Target, the ABM domain-containing protein from Bacillales: MSQFSLFGKFTVEEENRDLLADILLEAAESMKEQEACEVYIVSVSESEADAVYVYETWRDEEAHQASLSLEVTQKLISRAKPIITGMERIQSLKTLGGKGV
Starting binder, a nanobody (VHH) of 124 residues: QVQLQESGGGLVQTGGSLRLSCKASGRTSDINLMAWSRQAPGKQREFVASIIIKSGRTYYSGSVKGRFTVSRDNAKETVYLQMNDLKPEDSAVYYCAAIRISDNYWIFDAEYYWGRGTQVTVSS

In silico complex, binder last:
């Protein structure tokens, strides 16, 4: 039973990194109500003061696409888009399993 | 550009049914997802139902699951919302949305198109 995972990063001006992380953590909390979302993890690196990383696992890619119709996703977009300076989808992954999934 | 036109709203008694339609026109061939949302007076807009245009797979909010059905026509130009067992709390303006996603970006390159809405009023 394979799942769809996505790993990416958003860049911001350094003064906005904690704000972006907070916005993403609020979205992560709301994802607890989304059965199709198995993992939603927000991370920062000590070596990159201008970046926030997100790792997501969804039941499948279509469930991830459908999340765009959710109010939590639209709220995330409206709050974050004005402050991000870039984004990168580092990798899309077929998740085979593991501890925590 | 994509234009959306909703129809089918109106006044109905509790327990009744309505069928909403949303016709998409313009550049429609690459729309990924169409959805219904609703907004009651004094409340935030909330998700109701969506359909992946290519596969036909559907998604529902918990408040409408089992009572509402979203579907599309064969030409994939019109999306429907069949609303059964209507309750007064279903009263709202219902909005259709179409969402296009570029393969190059993540969520922030999604393009959202909205209709003007159609009023549904469920009387006691």
């Amino acid at each position: 039973m394979s799942q769809f995972s996505l790993f990416g990063k958003f860049t911001v001006e350094e003064e906005n990194r904690d704000l972006l992380a907070d916005i993403l953590l609020e979205a992560a909390e709301s994802m607890k109500e989304q059965e199709a979302c198995e993992v939603y993890i927000v991370s920062v690196s000590e070596s990159e003061a201008d970046a926030v990383y997100v790792y997501e696992t969804w039941r499948d890619e279509e469930a991830h696409q459908a999340s765009l119709s959710l109010e939590v996703t639209q709220k995330l977009i409206s709050r974050a888009k004005p402050i991000i300076t870039g984004m990168e989808r580092i990798q899309s992954l077929k998740t085979l399993g593991g501890k925590g999934v | 550009q994509v234009q959306l036109q909703e129809s089918g709203g109106g006044l109905v008694q509790t327990g009744g049914s309505l069928r909403l339609s949303c016709k998409a026109s313009g550049r429609t061939s690459d729309i990924n997802l169409m959805a219904w949302s609703r907004q009651a007076p004094g409340k935030q807009r909330e998700f109701v139902a969506s359909i992946i245009i290519k596969s036909g797979r559907t998604y529902y909010s918990g408040s409408v699951k089992g009572r509402f059905t979203v579907s599309r026509d064969n030409a994939k130009e019109t999306v429907y919302l069949q609303m059964n067992d209507l309750k007064p709390e279903d009263s709202a303006v219902y909005y259709c949305a179409a969402i296009r996603i570029s393969d190059n970006y993540w969520i922030f390159d999604a393009e959202y198109y909205w209709g003007r809405g159609t009023q549904v009023t469920v009387s006691s």

Residues are numbered sequentially along each chain as shown, not by an antibody scheme. Every structure here is a computed model, and every statement about binding is a prediction drawn from how the modelled interface scores; nothing is measured.

The target surface in question combines helical residues, among them E62, A63, Q65, A66, L68, S69, Q74, I77, A80 and K81, with strand residues L6, F10, M87 and R89. It is largely greasy, with acidic groups at one edge (D60, E62) and basic ones at another (K81, R89). In the starting model, the binder's CDR2 faces the acidic edge, where R57 forms salt bridges with D60 and E62. The long CDR3 covers much of the rest: I99, I101 and I107 lie against L68 and its neighbors, while W106 and F108 reach F10 and the strands. L33 of CDR1 sits over A66, L68 and S69. Each candidate below alters one or two binder residues in the template, the best design so far, and replaces it only if predicted to bind better.

The first candidate carries S55A in CDR2 and D103Y in CDR3. S55 hydrogen-bonds to the target's E62, while D103 only comes near R89. Binding of the binder after S55A and D103Y is predicted to be worse than that of the template, which stays unchanged. A55 merely grazes E62, and Y103 gets no closer to R89 than the aspartate did. The likely reason is the lost hydrogen bond, since alanine has no hydroxyl, though the swaps are not tested apart.

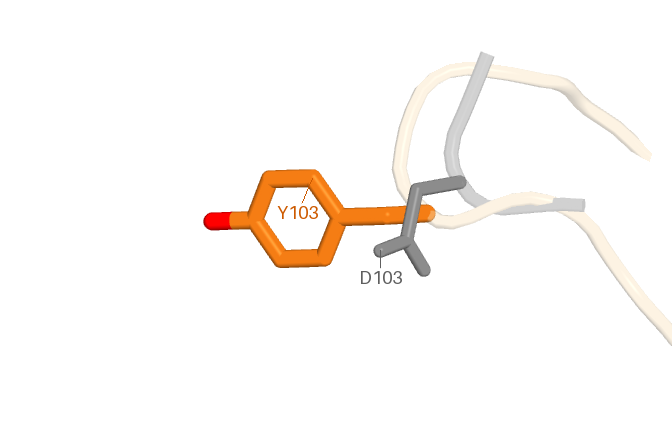
Close-up of D103Y, with the old side chain gray and the new one orange; target residues would be blue, but none is close enough to be drawn. Throughout, dashed lines are the polar contacts of just the one model drawn; only those that persist from model to model count as bonds in the text.

The next candidate combines F108I and Y112L, both in CDR3. F108 lies against the target's F10, I77, A80, I84 and M87, and its backbone hydrogen-bonds to K81. The side chain of Y112 hydrogen-bonds to the backbone of L68 and covers L68, Q74 and I77. It seems that F108I with Y112L, when placed in the template, is unfavorable to binding, as predicted; the template stands. I108 keeps most of its greasy neighbors but loses the backbone hydrogen bond, and L112 retains only Q74. Leucine cannot replace tyrosine's hydrogen bond, which probably contributes, but the pair leaves the shares unresolved.

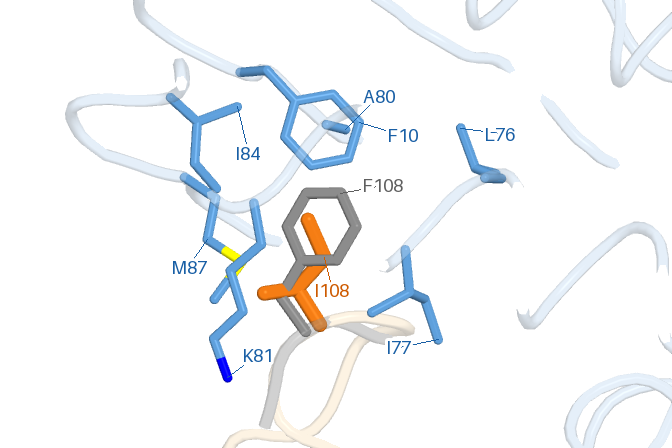
Close-up of F108I near the target's F10, L76, I77, A80, K81, I84 and M87.

S50I places a larger, greasy side chain in CDR2. The serine sits beside the target's A66 and S69 with little real contact. Where S50I is made, this binder's predicted affinity drops sharply, and the template is kept. I50 does press against A66 and S69, but L33 loses its contacts with A66, L68 and S69. The added bulk probably comes at the expense of L33.

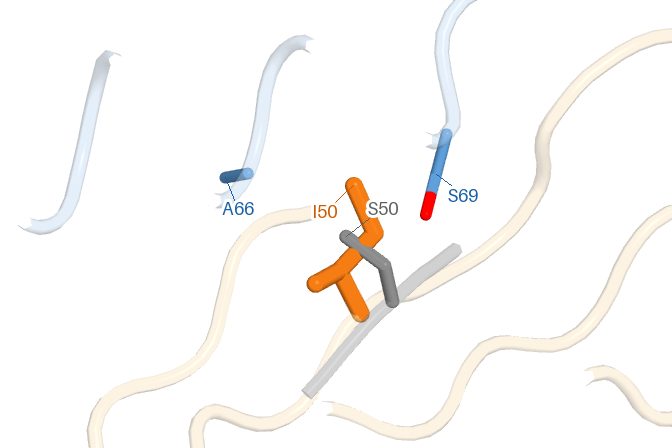
Close-up of S50I beside the target's A66 and S69.

Another candidate pairs I52L in CDR2 with W106N in CDR3. I52 lies on the target's E62 and A66; W106 spreads over L6, G8, F10, V54 and R89. Binding of the binder after I52L and W106N is predicted to be better than that of the template, so both swaps are carried forward. L52 now touches only E62, N106 rests on M87, and F108 adds contact with K81. The contact list shrinks overall, so it does not explain the gain, nor does it show which swap matters.

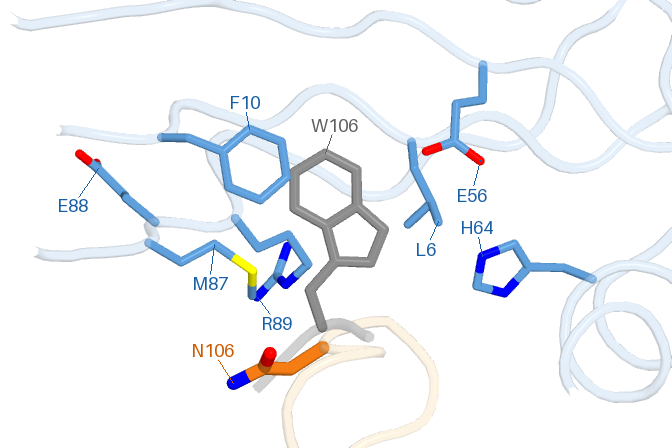
Close-up of W106N near the target's L6, F10, M87 and R89.

From this new template, Y59K in CDR2 is made together with Y112G in CDR3. Y59 covers the target's A63 and A66, and Y112 still holds the L68 backbone by its side chain while lying against L68, Q74 and I77. It seems that Y59K with Y112G, when placed in the template, is highly unfavorable to binding, by prediction, and neither is kept. The model gives no reliable placement for either new residue. Glycine has no side chain with which to replace the tyrosine's contacts, a probable part of the loss; the effect of Y59K remains unknown.

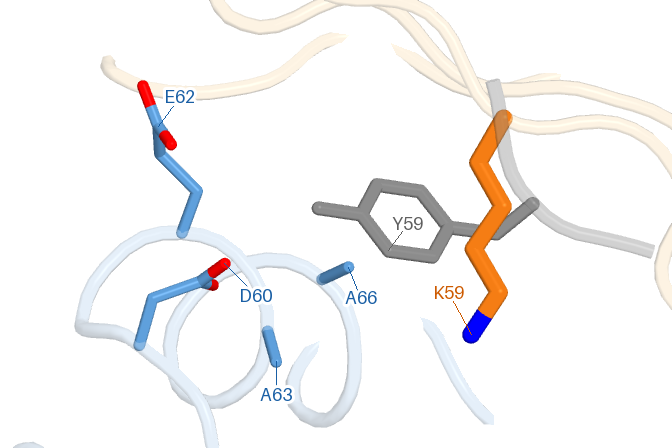
Close-up of Y59K near the target's D60, E62, A63 and A66.

L33I exchanges one greasy CDR1 residue for its isomer. L33 rests on the target's A66, L68 and S69. Where L33I is made, this binder's predicted affinity is preserved, and the template stays as it is. I33 sits on Q65 and L68 instead, while L52 picks up A66. Similar size and greasiness probably explain the tolerance.

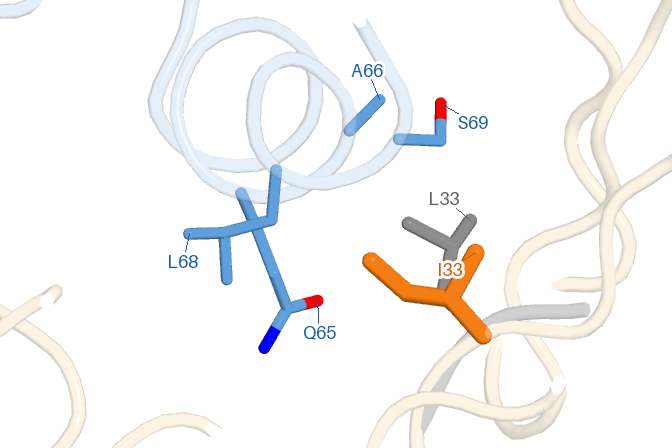
Close-up of L33I near the target's Q65, A66, L68 and S69.

S50F returns to the CDR2 serine that lies close to the target's A66 and S69. Binding of the binder after S50F is predicted to be far worse than that of the template, which is retained. The new ring has no dependable position in the model, so its contacts cannot be read. As with isoleucine here, a side chain much larger than serine probably fits poorly.

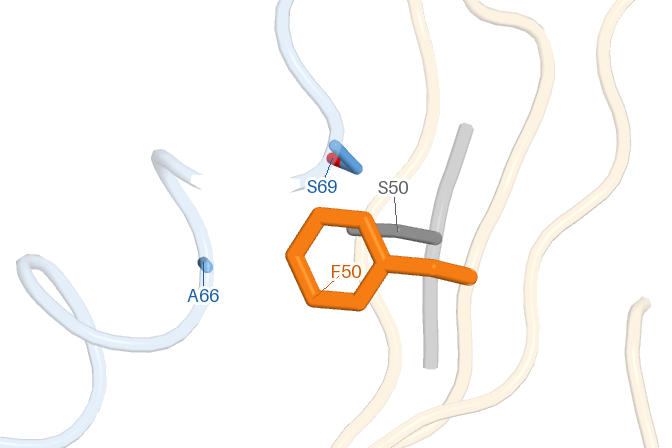
Close-up of S50F beside the target's A66 and S69.

I101M lies in CDR3, where the isoleucine touches the target's L68. It seems that I101M, when placed in the template, is favorable to binding, as predicted, and the swap is carried forward. M101 still covers L68. Elsewhere, the backbones of E46 and Y105 gain hydrogen bonds to E71 and R89, while R45 loses a salt bridge with E71 and Y59 loses A63. With gains and losses this mixed, the contacts do not settle the cause.

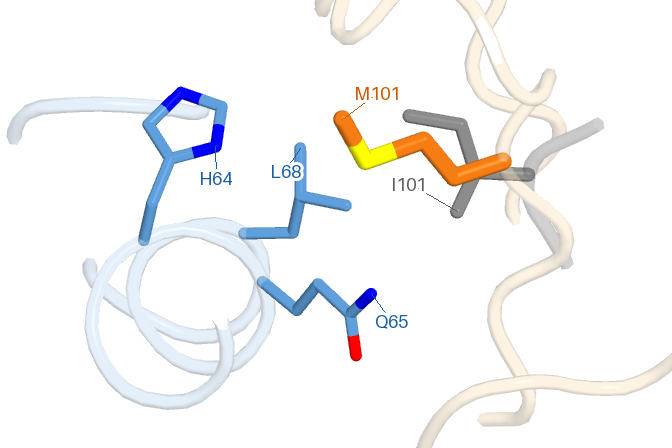
Close-up of I101M near the target's H64, Q65 and L68.

Y105H changes another CDR3 position. Y105 lies against the target's F4, L6, E61 and S92, hydrogen-bonds to E61, and uses its backbone to hydrogen-bond to R89. Where Y105H is made, this binder's predicted affinity is about level with the template's, which remains in place. H105 gives up S92 but keeps the other contacts and both hydrogen bonds. Histidine, like tyrosine, is aromatic and can hydrogen-bond, which likely accounts for the match.

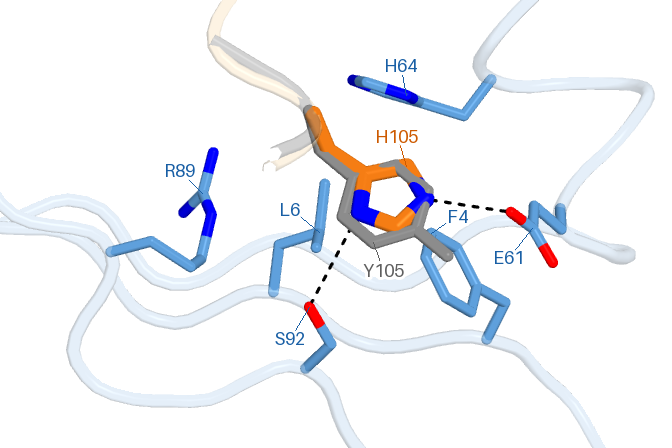
Close-up of Y105H near the target's F4, L6, E61, H64, R89 and S92.

The next pair sits in CDR2: L52I, which restores the original isoleucine, and Y59V. L52 touches the target's E62, and Y59 covers A66. Binding of the binder after L52I and Y59V is predicted to be better than that of the template, and both swaps are carried forward. I52 now reaches E62, Q65 and A66, whereas V59 only skims A66. M101 gains H64, and the E46 backbone loses its bond to E71. The wider contact at position 52 may help, but the two swaps are not separated.

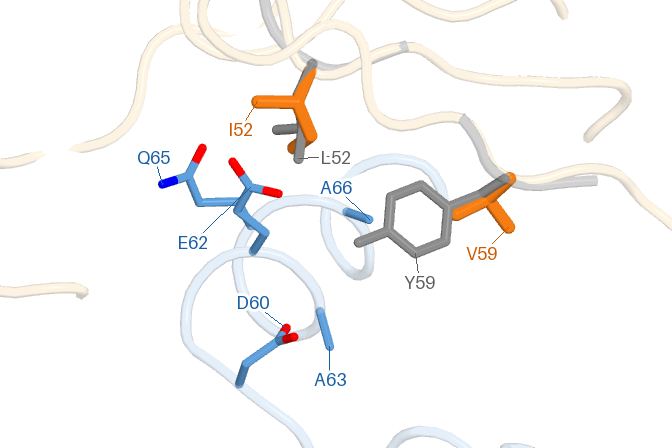
Close-up of L52I and Y59V near the target's D60, E62, A63, Q65 and A66.

F108A trims the large CDR3 ring that lies among the target's F10, L76, I77, A80, K81 and I84. It seems that F108A, when placed in the template, is strongly unfavorable to binding, by prediction; the phenylalanine stays. A108 keeps only the backbone hydrogen bond to K81. Alanine is probably too small to cover this greasy patch, and the backbone bond alone does not make up for it.

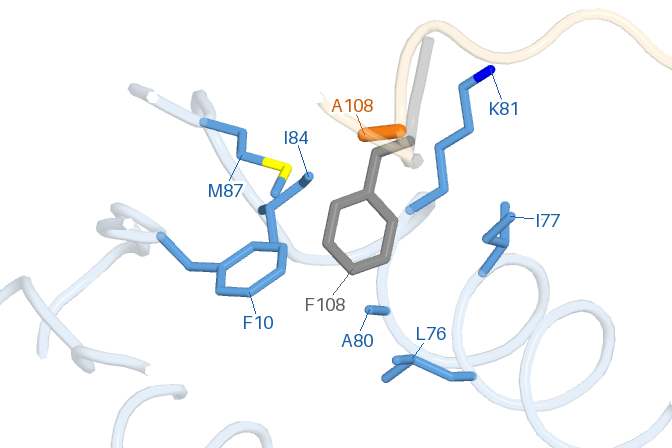
Close-up of F108A near the target's F10, L76, I77, A80, K81, I84 and M87.

R57N in CDR2 is next combined with F108Y in CDR3. R57 forms salt bridges with the target's D60 and E62, and F108 covers the greasy patch just described. Where R57N and F108Y are made, this binder's predicted affinity falls steeply, and the template is unchanged. N57 hydrogen-bonds to E62, while Y108 keeps most of the old contacts, including the backbone bond to K81. M101 loses H64 and I107 loses L76. Asparagine is neutral and cannot form the salt bridges, a plausible cause, but the tyrosine's share is unknown.

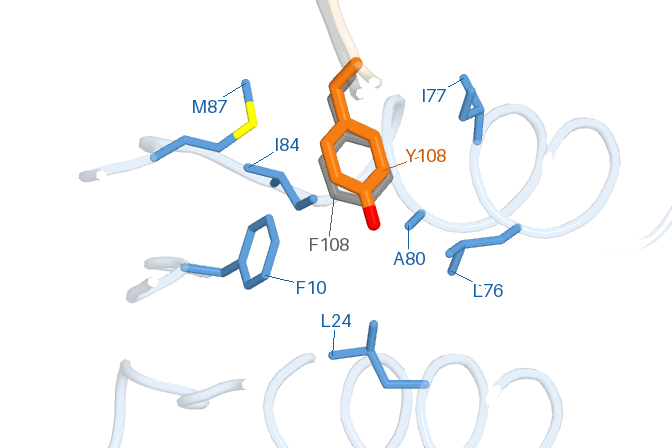
Close-up of F108Y near the target's F10, L24, L76, I77, A80, I84 and M87.

I52N in CDR2 comes with N106Y in CDR3. I52 lies on the target's E62, Q65 and A66, and N106 rests on M87. Binding of the binder after I52N and N106Y is predicted to be far worse than that of the template, which is kept. N52 hydrogen-bonds to E62 and Q65 but no longer covers A66. Y106 gains F10, E88 and R89, plus a side-chain hydrogen bond to the E88 backbone. Meanwhile L33 loses L68, M101 loses H64, and Y105 loses its hydrogen bond to E61. The new contacts evidently do not compensate; replacing a greasy residue with a polar one beside A66 may be part of the cost.

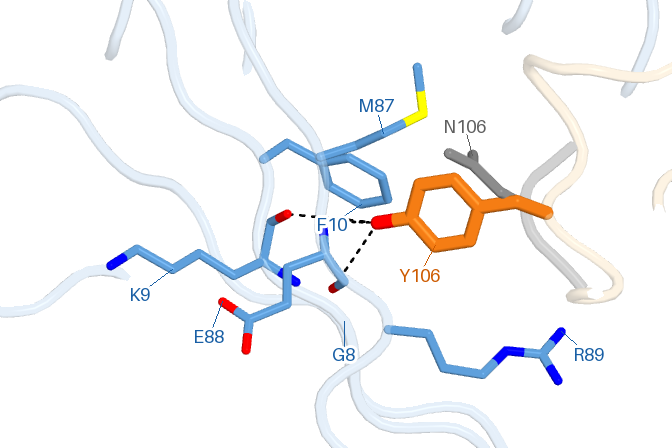
Close-up of N106Y near the target's G8, K9, F10, M87, E88 and R89.

A further candidate joins R57D in CDR2 with Y105M in CDR3. R57 pairs with the target's D60 and E62; Y105 touches F4, L6, E61, H64 and S92, with hydrogen bonds to E61 and, through its backbone, to R89. It seems that R57D with Y105M, when placed in the template, is deeply unfavorable to binding, as predicted, and neither is retained. D57 now sits near E62, and M105 touches only E61 and R89, keeping the backbone bond. Two negative charges side by side probably repel, though the methionine may also contribute.

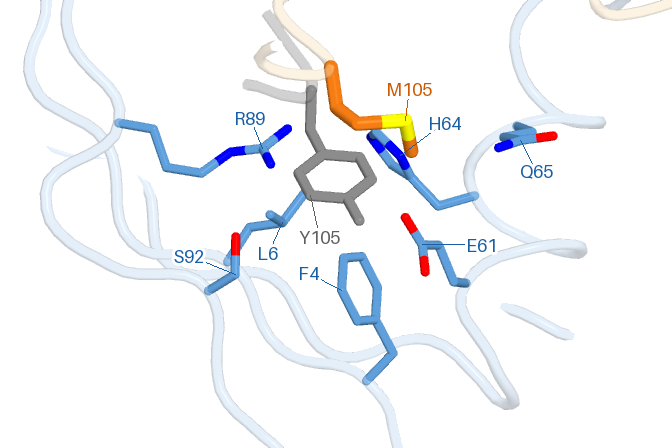
Close-up of Y105M near the target's F4, L6, E61, H64, Q65, R89 and S92.

Y105R and F108E put two charged residues into CDR3. They replace the tyrosine that contacts F4, L6, E61, H64 and S92 and the phenylalanine that covers F10, L76, I77, A80, K81 and I84. Where Y105R and F108E are made, this binder's predicted affinity plunges, and the template stands. R105 only nears R89, and E108 has just light contact with K81, I84 and M87. I52, I99 and M101 each lose a contact as well. Charged side chains are probably poor substitutes on so greasy a surface, but the two effects cannot be divided.

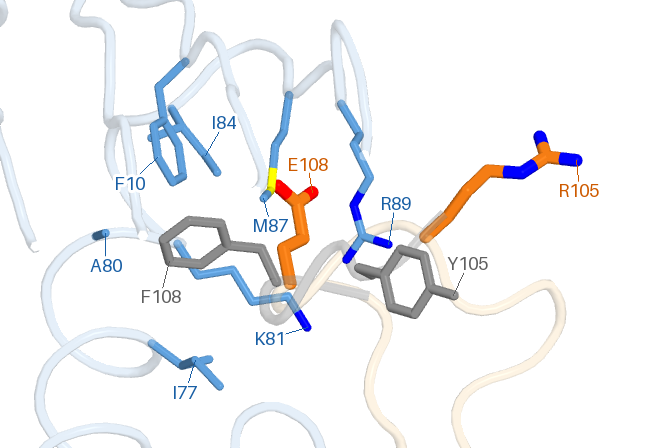
Close-up of F108E and Y105R near the target's F10, I77, A80, K81, I84, M87 and R89.

M101Q alters the CDR3 methionine that lies on the target's H64, Q65 and L68. Binding of the binder after M101Q is predicted to be far worse than that of the template, so the methionine remains. Q101 has only a slight brush with L68, and the backbones of N104 and Y105 lose their hydrogen bonds to R89. Glutamine's polar end is probably a poor match for L68.

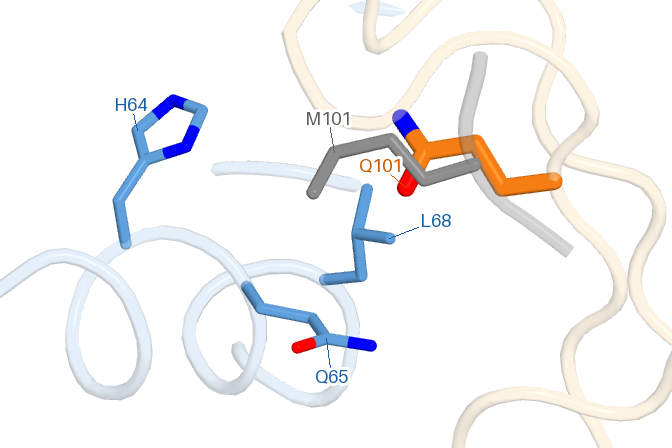
Close-up of M101Q near the target's H64, Q65 and L68.

Y105L tests a greasy, non-aromatic residue at the CDR3 tyrosine, which covers F4, L6, E61, H64 and S92 and hydrogen-bonds to E61. It seems that Y105L, when placed in the template, is unfavorable to binding, by prediction, and the tyrosine is kept. L105 touches F4 and retains the backbone bond to R89, but the other contacts go. Leucine's side chain cannot hydrogen-bond to E61, which likely contributes.

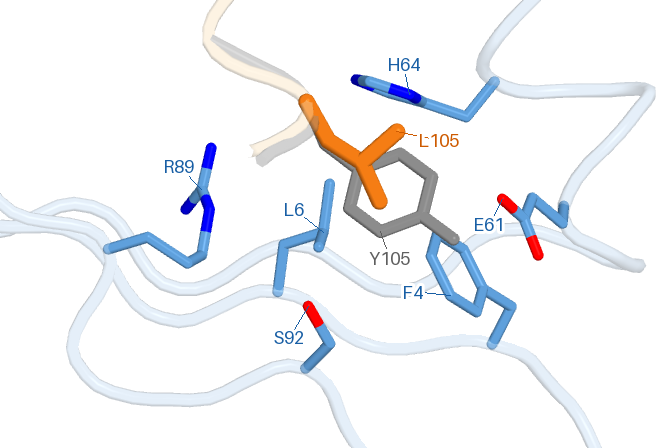
Close-up of Y105L near the target's F4, L6, E61, H64, R89 and S92.

The overall best is therefore the design that took up L52I and Y59V. It differs from the starting binder by Y59V, I101M and W106N, with position 52 back to isoleucine, and is predicted to bind far better than the start.

Best design: QVQLQESGGGLVQTGGSLRLSCKASGRTSDINLMAWSRQAPGKQREFVASIIIKSGRTVYSGSVKGRFTVSRDNAKETVYLQMNDLKPEDSAVYYCAAIRMSDNYNIFDAEYYWGRGTQVTVSS

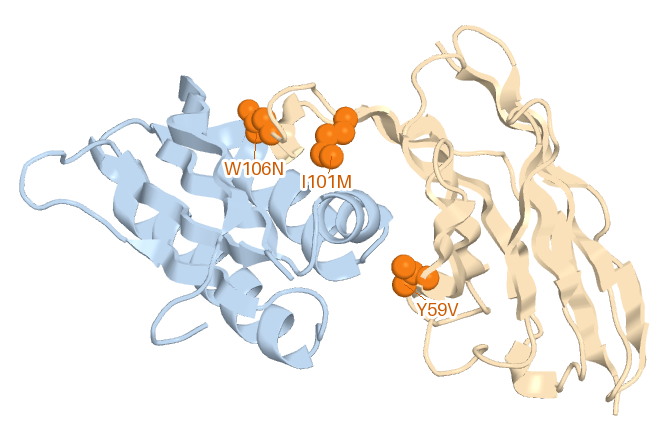
The whole final complex, with the target pale blue, the binder pale orange, and the side chains that differ from the start shown as orange spheres.

What this target appears to want is a mostly greasy CDR3 anchored by a few well-placed polar contacts. The predictions favor a large aromatic at 108, over F10, I77, A80 and I84: alanine alone costs a great deal, and isoleucine, tyrosine and glutamate all appear in losing pairs. At 101, beside L68, they favor a flexible greasy residue, with methionine ahead of isoleucine and glutamine far behind. At 105, they favor an aromatic that can also hydrogen-bond to E61; tyrosine and histidine are level, and leucine is worse.

In CDR2, the predictions favor keeping serine at 50, since isoleucine and phenylalanine both cost heavily. They also favor a positive charge at 57, facing D60 and E62, and the serine at 55, though these positions were changed only alongside others. Position 52 suits a greasy residue: isoleucine and leucine both occur in improved designs, while asparagine appears in a poor pair. At 33, in CDR1, leucine and isoleucine serve equally.

Other lessons are looser. Tyrosine at 112 looks useful for its hold on the L68 backbone, but both of its replacements came with a second swap. Valine at 59 and asparagine at 106 belong to the best design, yet neither was tested alone. What to avoid is clearer: bulk at 50, a polar side chain at 101, a small one at 108 and, more tentatively, negative charge near E62. Contact counts alone are a weak guide, because asparagine replaced a tryptophan with many more contacts in a pair that improved the prediction.